Side-chain swaps in a minibinder against ElaA

A loop tyrosine on the protein ElaA marked this site, touched by both the sheet and a loop of an 80-residue minibinder. All the structures and outcomes described here came from computation, and none was checked by experiment.

Target sequence: MNFQLKTFNELTTTELYNILKERTDVFVVEQNCPYPEVDGKDLQSYHLFKEENGEIIAYLRILPPGVSYPELSIGRVLVKEDYRGQKLAQQMMEQALSYITSELKETTVKIQAQHYLEDFYRSFGFEVISEVYLEDGIPHIDMLLKK

Starting binder: QIVKDLELKRFNAKDLDEAIEILKKNIKDEKELEKVIEFIKKNLKGGEIVIEVVKENGETTVFVFLYVGDFDDYNMYIVR

Modelled complex:
């Protein structure tokens, strides 16, 4: 199945529930990181995701310019554990970046990346623009993509 | 403003033996070391083991990330 891209208002209640469940399972429970994961930015975001058997198996959100940064951003990149090893994160990122360029007409993307994923994001052309810092106890860096 | 005296060292271990050498230098509690080794043995499916040792304000945290067949996800273990 192809990835789906929806605004917040286009999500069904079940899609929203399953998205938030998977994000919580990964970023709060798996990472043992109690923080307000639902942060009020989902209302303004595009949601890119893939479903299998009624489950969210891959997801990210696209934050338009002005939501987190003056630049457009991507966050909450995840793949459900049982579906890892199939290049879903790569495929999803490629589709997100294509949509950003072609449909949203944006040339700059800024992200707050977990440090251990630096090489993954570099593979799409992102470059590091900050020193390492801790956010919610986990090492992060800021990265920028310019097209 | 929070004062950040942050040091991070990243190690890429090619196998469990390399990972154990790095972990022994950074985890002194034998029970915690045994637990993280068991985590790696259970979850490693090939590829690299990424270890990040973070020191902040005199406290050390060790993060272990396991590559799971491609680059799109990791299993993570934290020793505080």
């Amino acid at each position: 199945m192809n990835f789906q891209l929806k605004t917040f208002n286009e999500l069904t209640t079940t899609e929203l529930y399953n998205i938030l469940k998977e994000r919580t399972d990964v970023f709060v429970v798996e990472q043992n990181c109690p923080y307000p994961e639902v942060d009020g930015k989902d209302l303004q975001s595009y949601h890119l995701f893939k479903e299998e058997n009624g489950e969210i198996i891959a997801y990210l959100r696209i934050l338009p310019p002005g939501v987190s940064y003056p630049e457009l951003s991507i966050g909450r990149v995840l793949v459900k554990e049982d579906y890892r090893g199939q290049k879903l994160a790569q495929q999803m990122m490629e589709q997100a970046l294509s949509y950003i360029t072609s449909e949203l007409k944006e040339t700059t993307v800024k992200i707050q990346a977990q440090h251990y994923l630096e090489d993954f994001y570099r593979s799409f052309g992102f470059e590091v623009i900050s020193e390492v810092y801790l956010e919610d106890g986990i090492p992060h860096i800021d990265m920028l993509l310019k097209k | 403003q929070i004062v950040k005296d942050l040091e991070l060292k990243r190690f890429n271990a090619k196998d469990l033996d390399e990972a154990i050498e790095i972990l022994k230098k950074n985890i002194k509690d034998e029970k915690e070391l045994e637990k993280v080794i068991e985590f790696i043995k259970k979850n490693l499916k090939g590829g690299e083991i990424v270890i990040e040792v973070v020191k902040e304000n005199g406290e050390t945290t060790v993060f272990v990330f396991l590559y799971v067949g491609d680059f799109d996800d990791y299993n993570m273990y934290i020793v505080r």

The first mutant combined E to Y at position 52 with D to S at position 73. On the binder's second strand, E52 had hydrogen-bonded to target H115 and leaned on that tyrosine, Y116, while loop residue D73 had a salt bridge to target R84. The pair was predicted to be neutral and was not kept. The pose shifted, Y52 retained the H115 bond and reached target P139, and S73 turned to Y116, so gains may have offset losses.

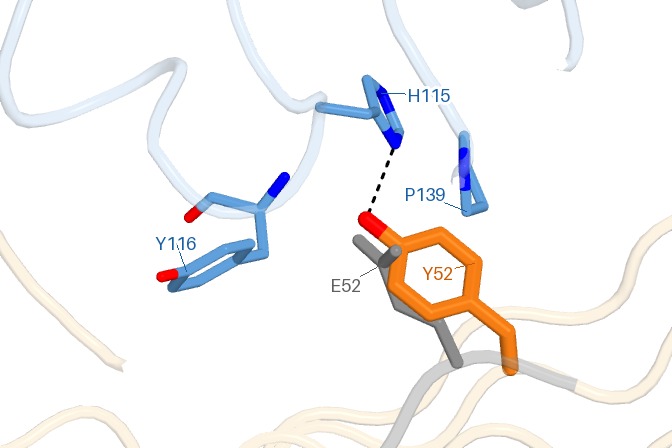
E to Y at position 52, with the old side chain gray, the new one orange, and target H115, Y116 and P139 blue. Only one of the repeated predictions is pictured each time, with dashes for its possible hydrogen bonds; the description keeps to bonds found in a majority of the models.

On the third strand, F to Q at position 65 replaced a ring resting against target Y116. This mutant was predicted to bind more weakly than the start. It could not be placed reliably, perhaps because a polar amide was a poor substitute for ring-to-ring packing.

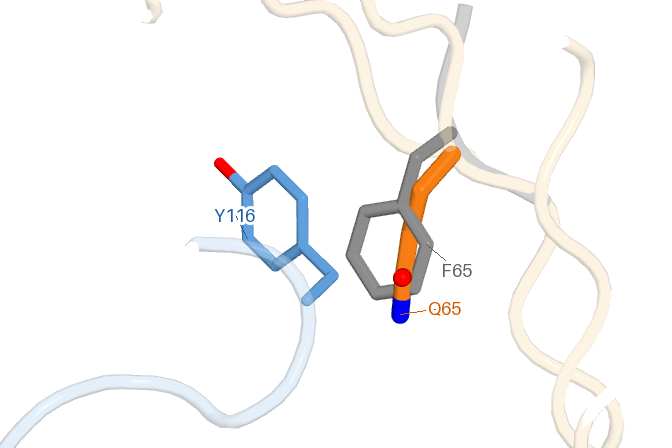
F to Q at position 65, beside target Y116.

I to L at position 78 altered a fourth-strand residue that only grazed target Q31. Predicted binding stayed about level, and the swap was dropped. L78 made no lasting contact, suggesting a position at the margin of the interface.

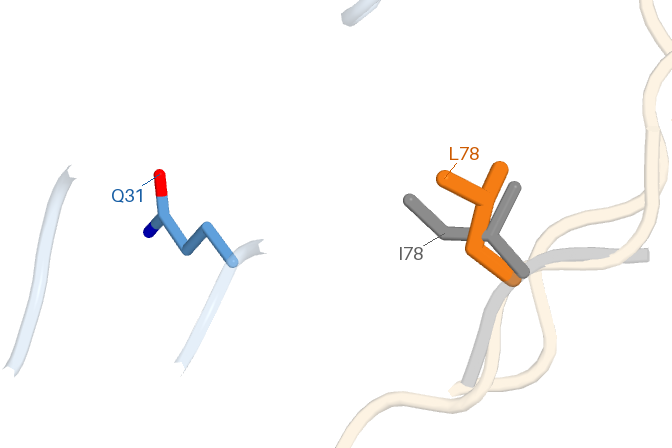
I to L at position 78, with target Q31.

Next came F to L at position 63, where the third strand lay against target I138 and P139. The swap was predicted to be neutral, leaving the start in place. Leucine held only P139, which was apparently enough.

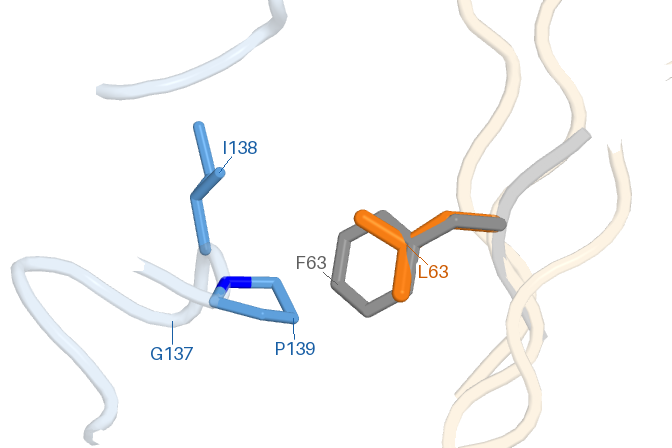
F to L at position 63, near target G137, I138 and P139.

V to F at position 54 was paired with F to M at position 63. The second-strand valine had touched target L134, and the phenylalanine I138 and P139. Together the swaps were predicted to be deleterious, and no dependable pose emerged. Since position 63 had tolerated leucine, crowding by the new ring at 54 seemed plausible, though neither swap was tested alone.

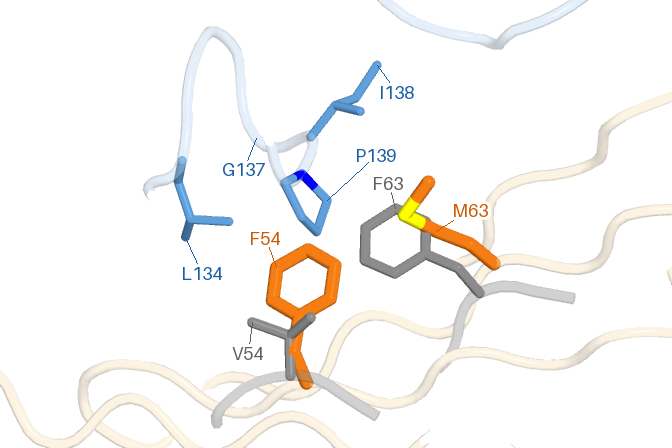
V to F at position 54 and F to M at position 63, with target L134, G137, I138 and P139.

In the binder's loop, D to G at position 72 came with D to G at position 73. D72 had touched target V79 and hydrogen-bonded to the A89 backbone, while D73 had paired with target R84. This mutant was predicted to bind far more tightly and became the best design so far. The glycines only brushed the target, but their neighbours resettled. Binder D70 now hydrogen-bonded to the target backbone from G85 through A89, binder F71 made a backbone bond to target V79, and binder K45 formed a salt bridge with target E81. Glycine's flexibility, and less crowding of negative charge, probably let the loop fit more closely.

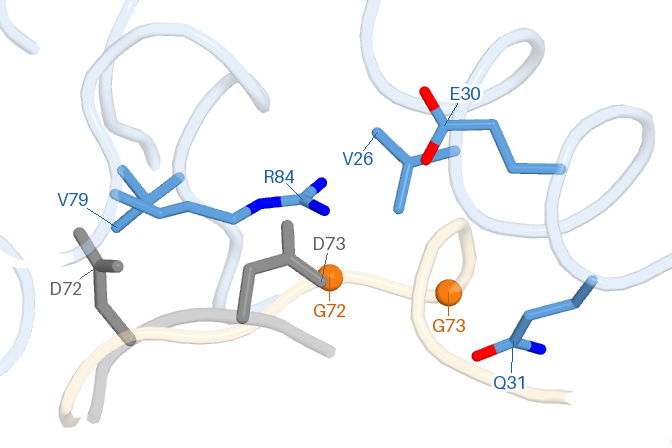
D to G at positions 72 and 73, with the old binder overlaid on the new pose near target V26, E30, Q31, V79 and R84.

On that background, D to S at position 70 shortened the residue bonded to the target's G85 to A89 backbone. Predicted binding was much weaker. Serine merely skimmed target K87, Q90 and F120, and binder F71 lost its backbone bond. A run of backbone amides at the start of a helix can cradle a carboxylate, a role that one hydroxyl probably could not fill.

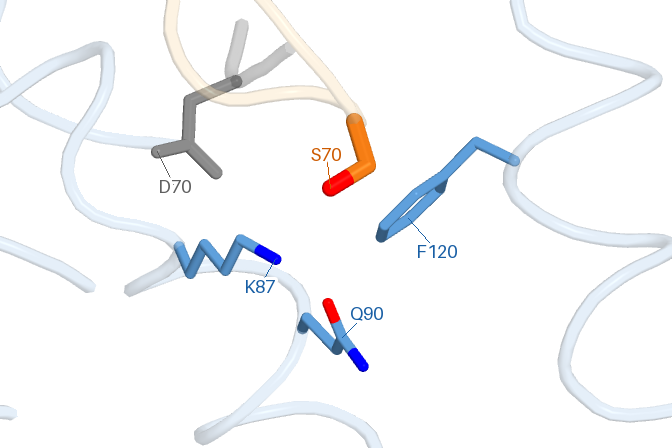
D to S at position 70, with the old binder overlaid on the new pose near target K87, Q90 and F120.

Another mutant carried E to M at position 56 and F to K at position 71. E56 had scarcely reached target L134, whereas F71 sat among target V77, A89, L117 and F120. The combination was predicted to be strongly deleterious, with no reliable placement. Putting a charge into that hydrophobic pocket was the likelier cause, although the two effects were not separated.

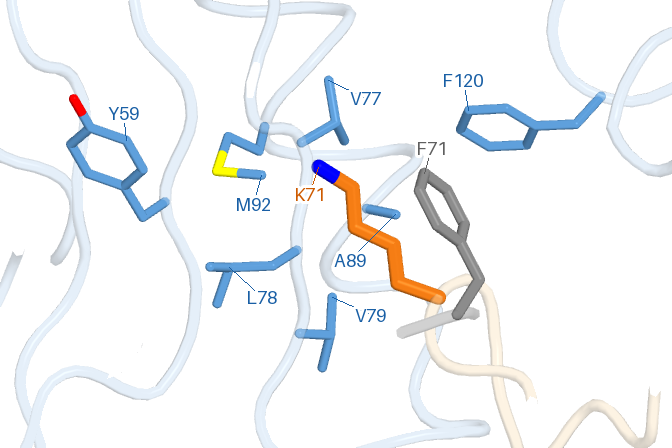
F to K at position 71, overlaid on the earlier pose among target residues including V77, V79, A89 and F120.

E to T at position 52 and M to N at position 76 changed two strands at once. E52 had bonded to target H115, and M76 had lain against target Q31 and I138. This mutant was predicted to bind far more weakly, and its pose was uncertain. Either shorter side chain may have failed to reach its partners.

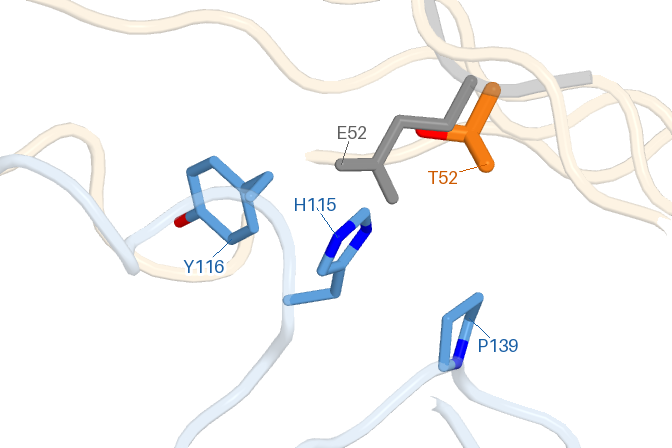
E to T at position 52, with target H115, Y116 and P139.

M to F at position 76 then altered the contact with target Q31 and I138 on its own. The prediction was for weaker binding. The ring kept both partners, but binder V68 and D70 lost their packing against target R84, and D70 also left V79. The stiffer, bulkier residue may have nudged the loop out of place.

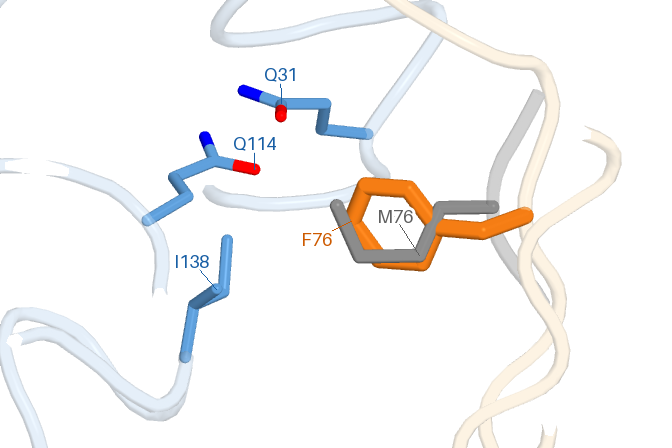
M to F at position 76, with target Q31, Q114 and I138.

D to F at position 70 exchanged the carboxylate held by the target's G85 to A89 backbone for a ring. It was predicted to be highly deleterious. F70 touched only target F120, and binder F71 again lost its backbone bond. With both a small polar and a large nonpolar replacement faring badly, the carboxylate itself seemed to matter.

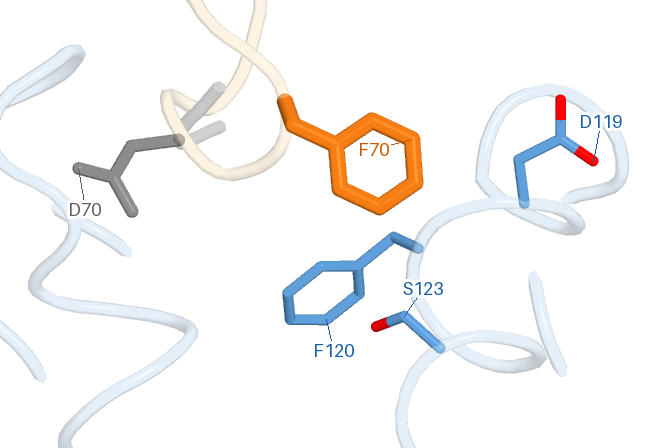
D to F at position 70, with the old binder overlaid on the new pose near target D119, F120 and S123.

K to Y at position 4 accompanied Y to W at position 74. K4 had no stable partner, while Y74 touched target E30 and E81 and bonded to E30 through its backbone. Much weaker binding was predicted. Y4 also found no partner, W74 hardly met E30, and binder Y67, V68 and D70 each lost packing. That pattern suggested, without proving, that tryptophan was too large for the loop.

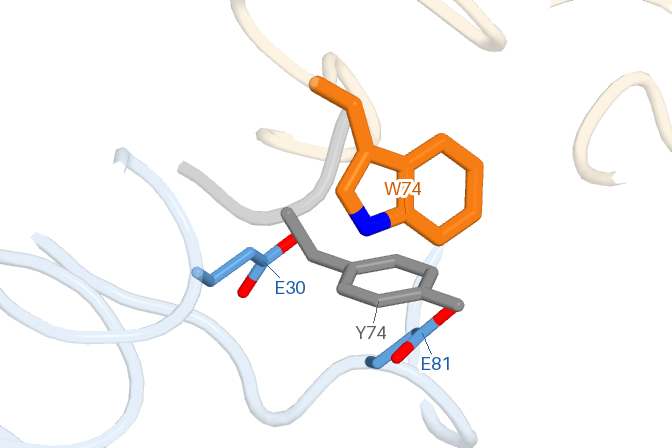
Y to W at position 74, with the old binder overlaid on the new pose near target E30 and E81.

On the second strand, V to I at position 50 was combined with E to R at position 56. The old residues had made glancing contact with target Y116 and L134, respectively. The pair was predicted to be beneficial, and both swaps entered the best design so far. I50 now rested on Y116, R56 had no consistent contact, and binder Q1 and I2 engaged target Y133, E135 and D136. Isoleucine's extra carbon may have closed a gap, but the charge reversal could also have helped near this acidic stretch of the target.

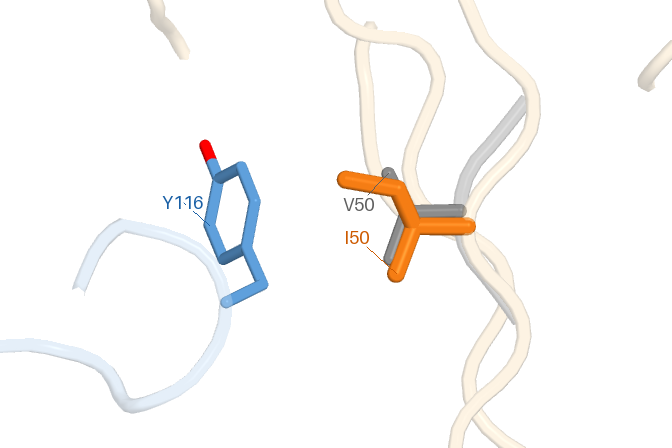
V to I at position 50, beside target Y116.

F to K at position 65 and F to I at position 71 replaced the ring against target Y116 and the ring in the hydrophobic pocket. This mutant was predicted to bind more weakly than the best design so far. Both new residues kept the old partners, and K65 added a hydrogen bond to target Q114, although binder D70 lost its bond to target Q86. The contacts explained little, but the rings may simply have filled these spaces better.

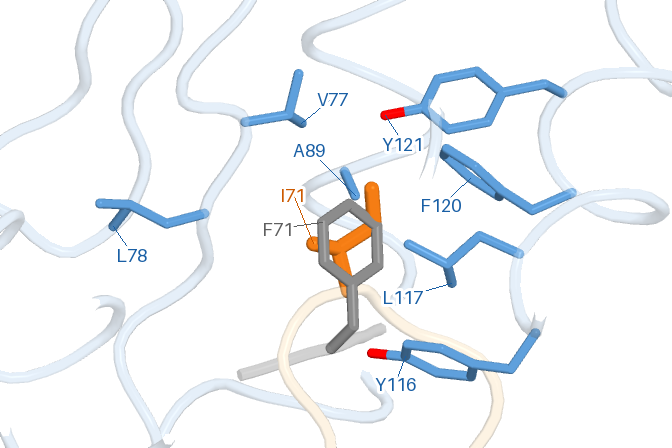
F to I at position 71, among target residues including V77, A89, L117 and F120.

V to D at position 68 changed a loop residue lying against target R84 and G85. Tighter binding was predicted, and the swap was kept. D68 preserved both contacts and added a hydrogen bond to the G85 backbone, while binder N75 gained one to target Y116. An acid probably suited the available backbone and the nearby arginine, though no salt bridge appeared.

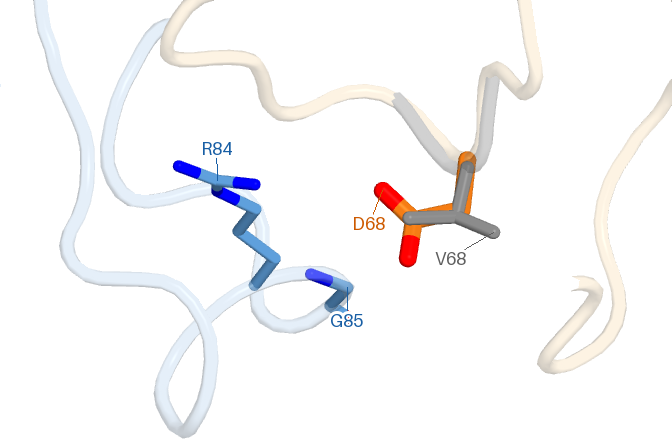
V to D at position 68, with target R84 and G85.

I to R at position 2 was tried with F to E at position 63. I2 had touched target Y133 and E135, and F63 had covered target G137, I138 and P139. The pair was predicted to be deleterious. R2 gained a hydrogen bond to Y133 and a salt bridge to target D142, but E63 held only P139, and binder R10 lost its bond to the Y116 backbone. A charge on that nonpolar patch may have cost more than arginine returned.

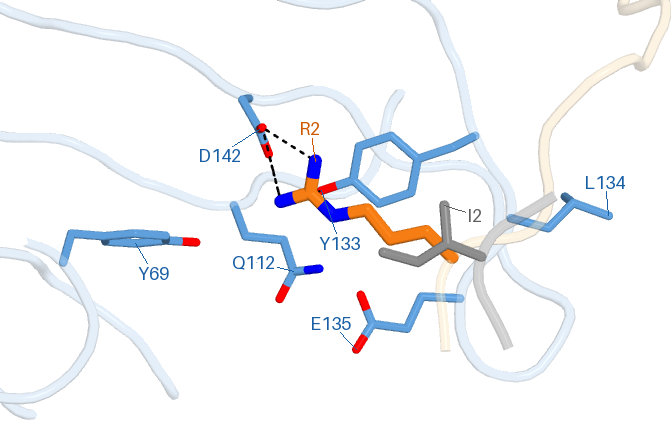
I to R at position 2, with target residues including Y133, E135 and D142.

The best design overall carried I50, R56, D68, G72 and G73. It was predicted to bind far more tightly than the start, with a confidently modelled interface.

Final binder: QIVKDLELKRFNAKDLDEAIEILKKNIKDEKELEKVIEFIKKNLKGGEIIIEVVKRNGETTVFVFLYDGDFGGYNMYIVR

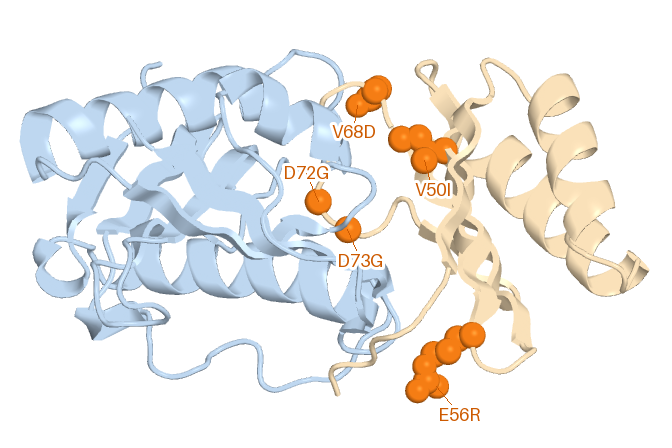
The final complex, with the target pale blue, the binder pale orange, and side chains that differ from the start as orange spheres.

Against this target, the predictions favored a binder loop with aspartate at 70 for the target's G85 to A89 backbone, another aspartate at 68, and phenylalanine at 71 for the pocket formed by target V77, A89, L117 and F120. Glycines at 72 and 73, tested as a pair, suited that arrangement. On the binder's sheet, they favored phenylalanine at 65 and isoleucine at 50 (tested only with arginine at 56) against target Y116, a long hydrogen-bonding residue at 52 for target H115, phenylalanine or leucine at 63 over target P139, and methionine at 76. They argued against replacing D70, or placing glutamine at 65 or phenylalanine at 76. Less certainly, since the evidence came from paired swaps, they also disfavored charge at 63, 65 or 71 and extra bulk at 54 or 74.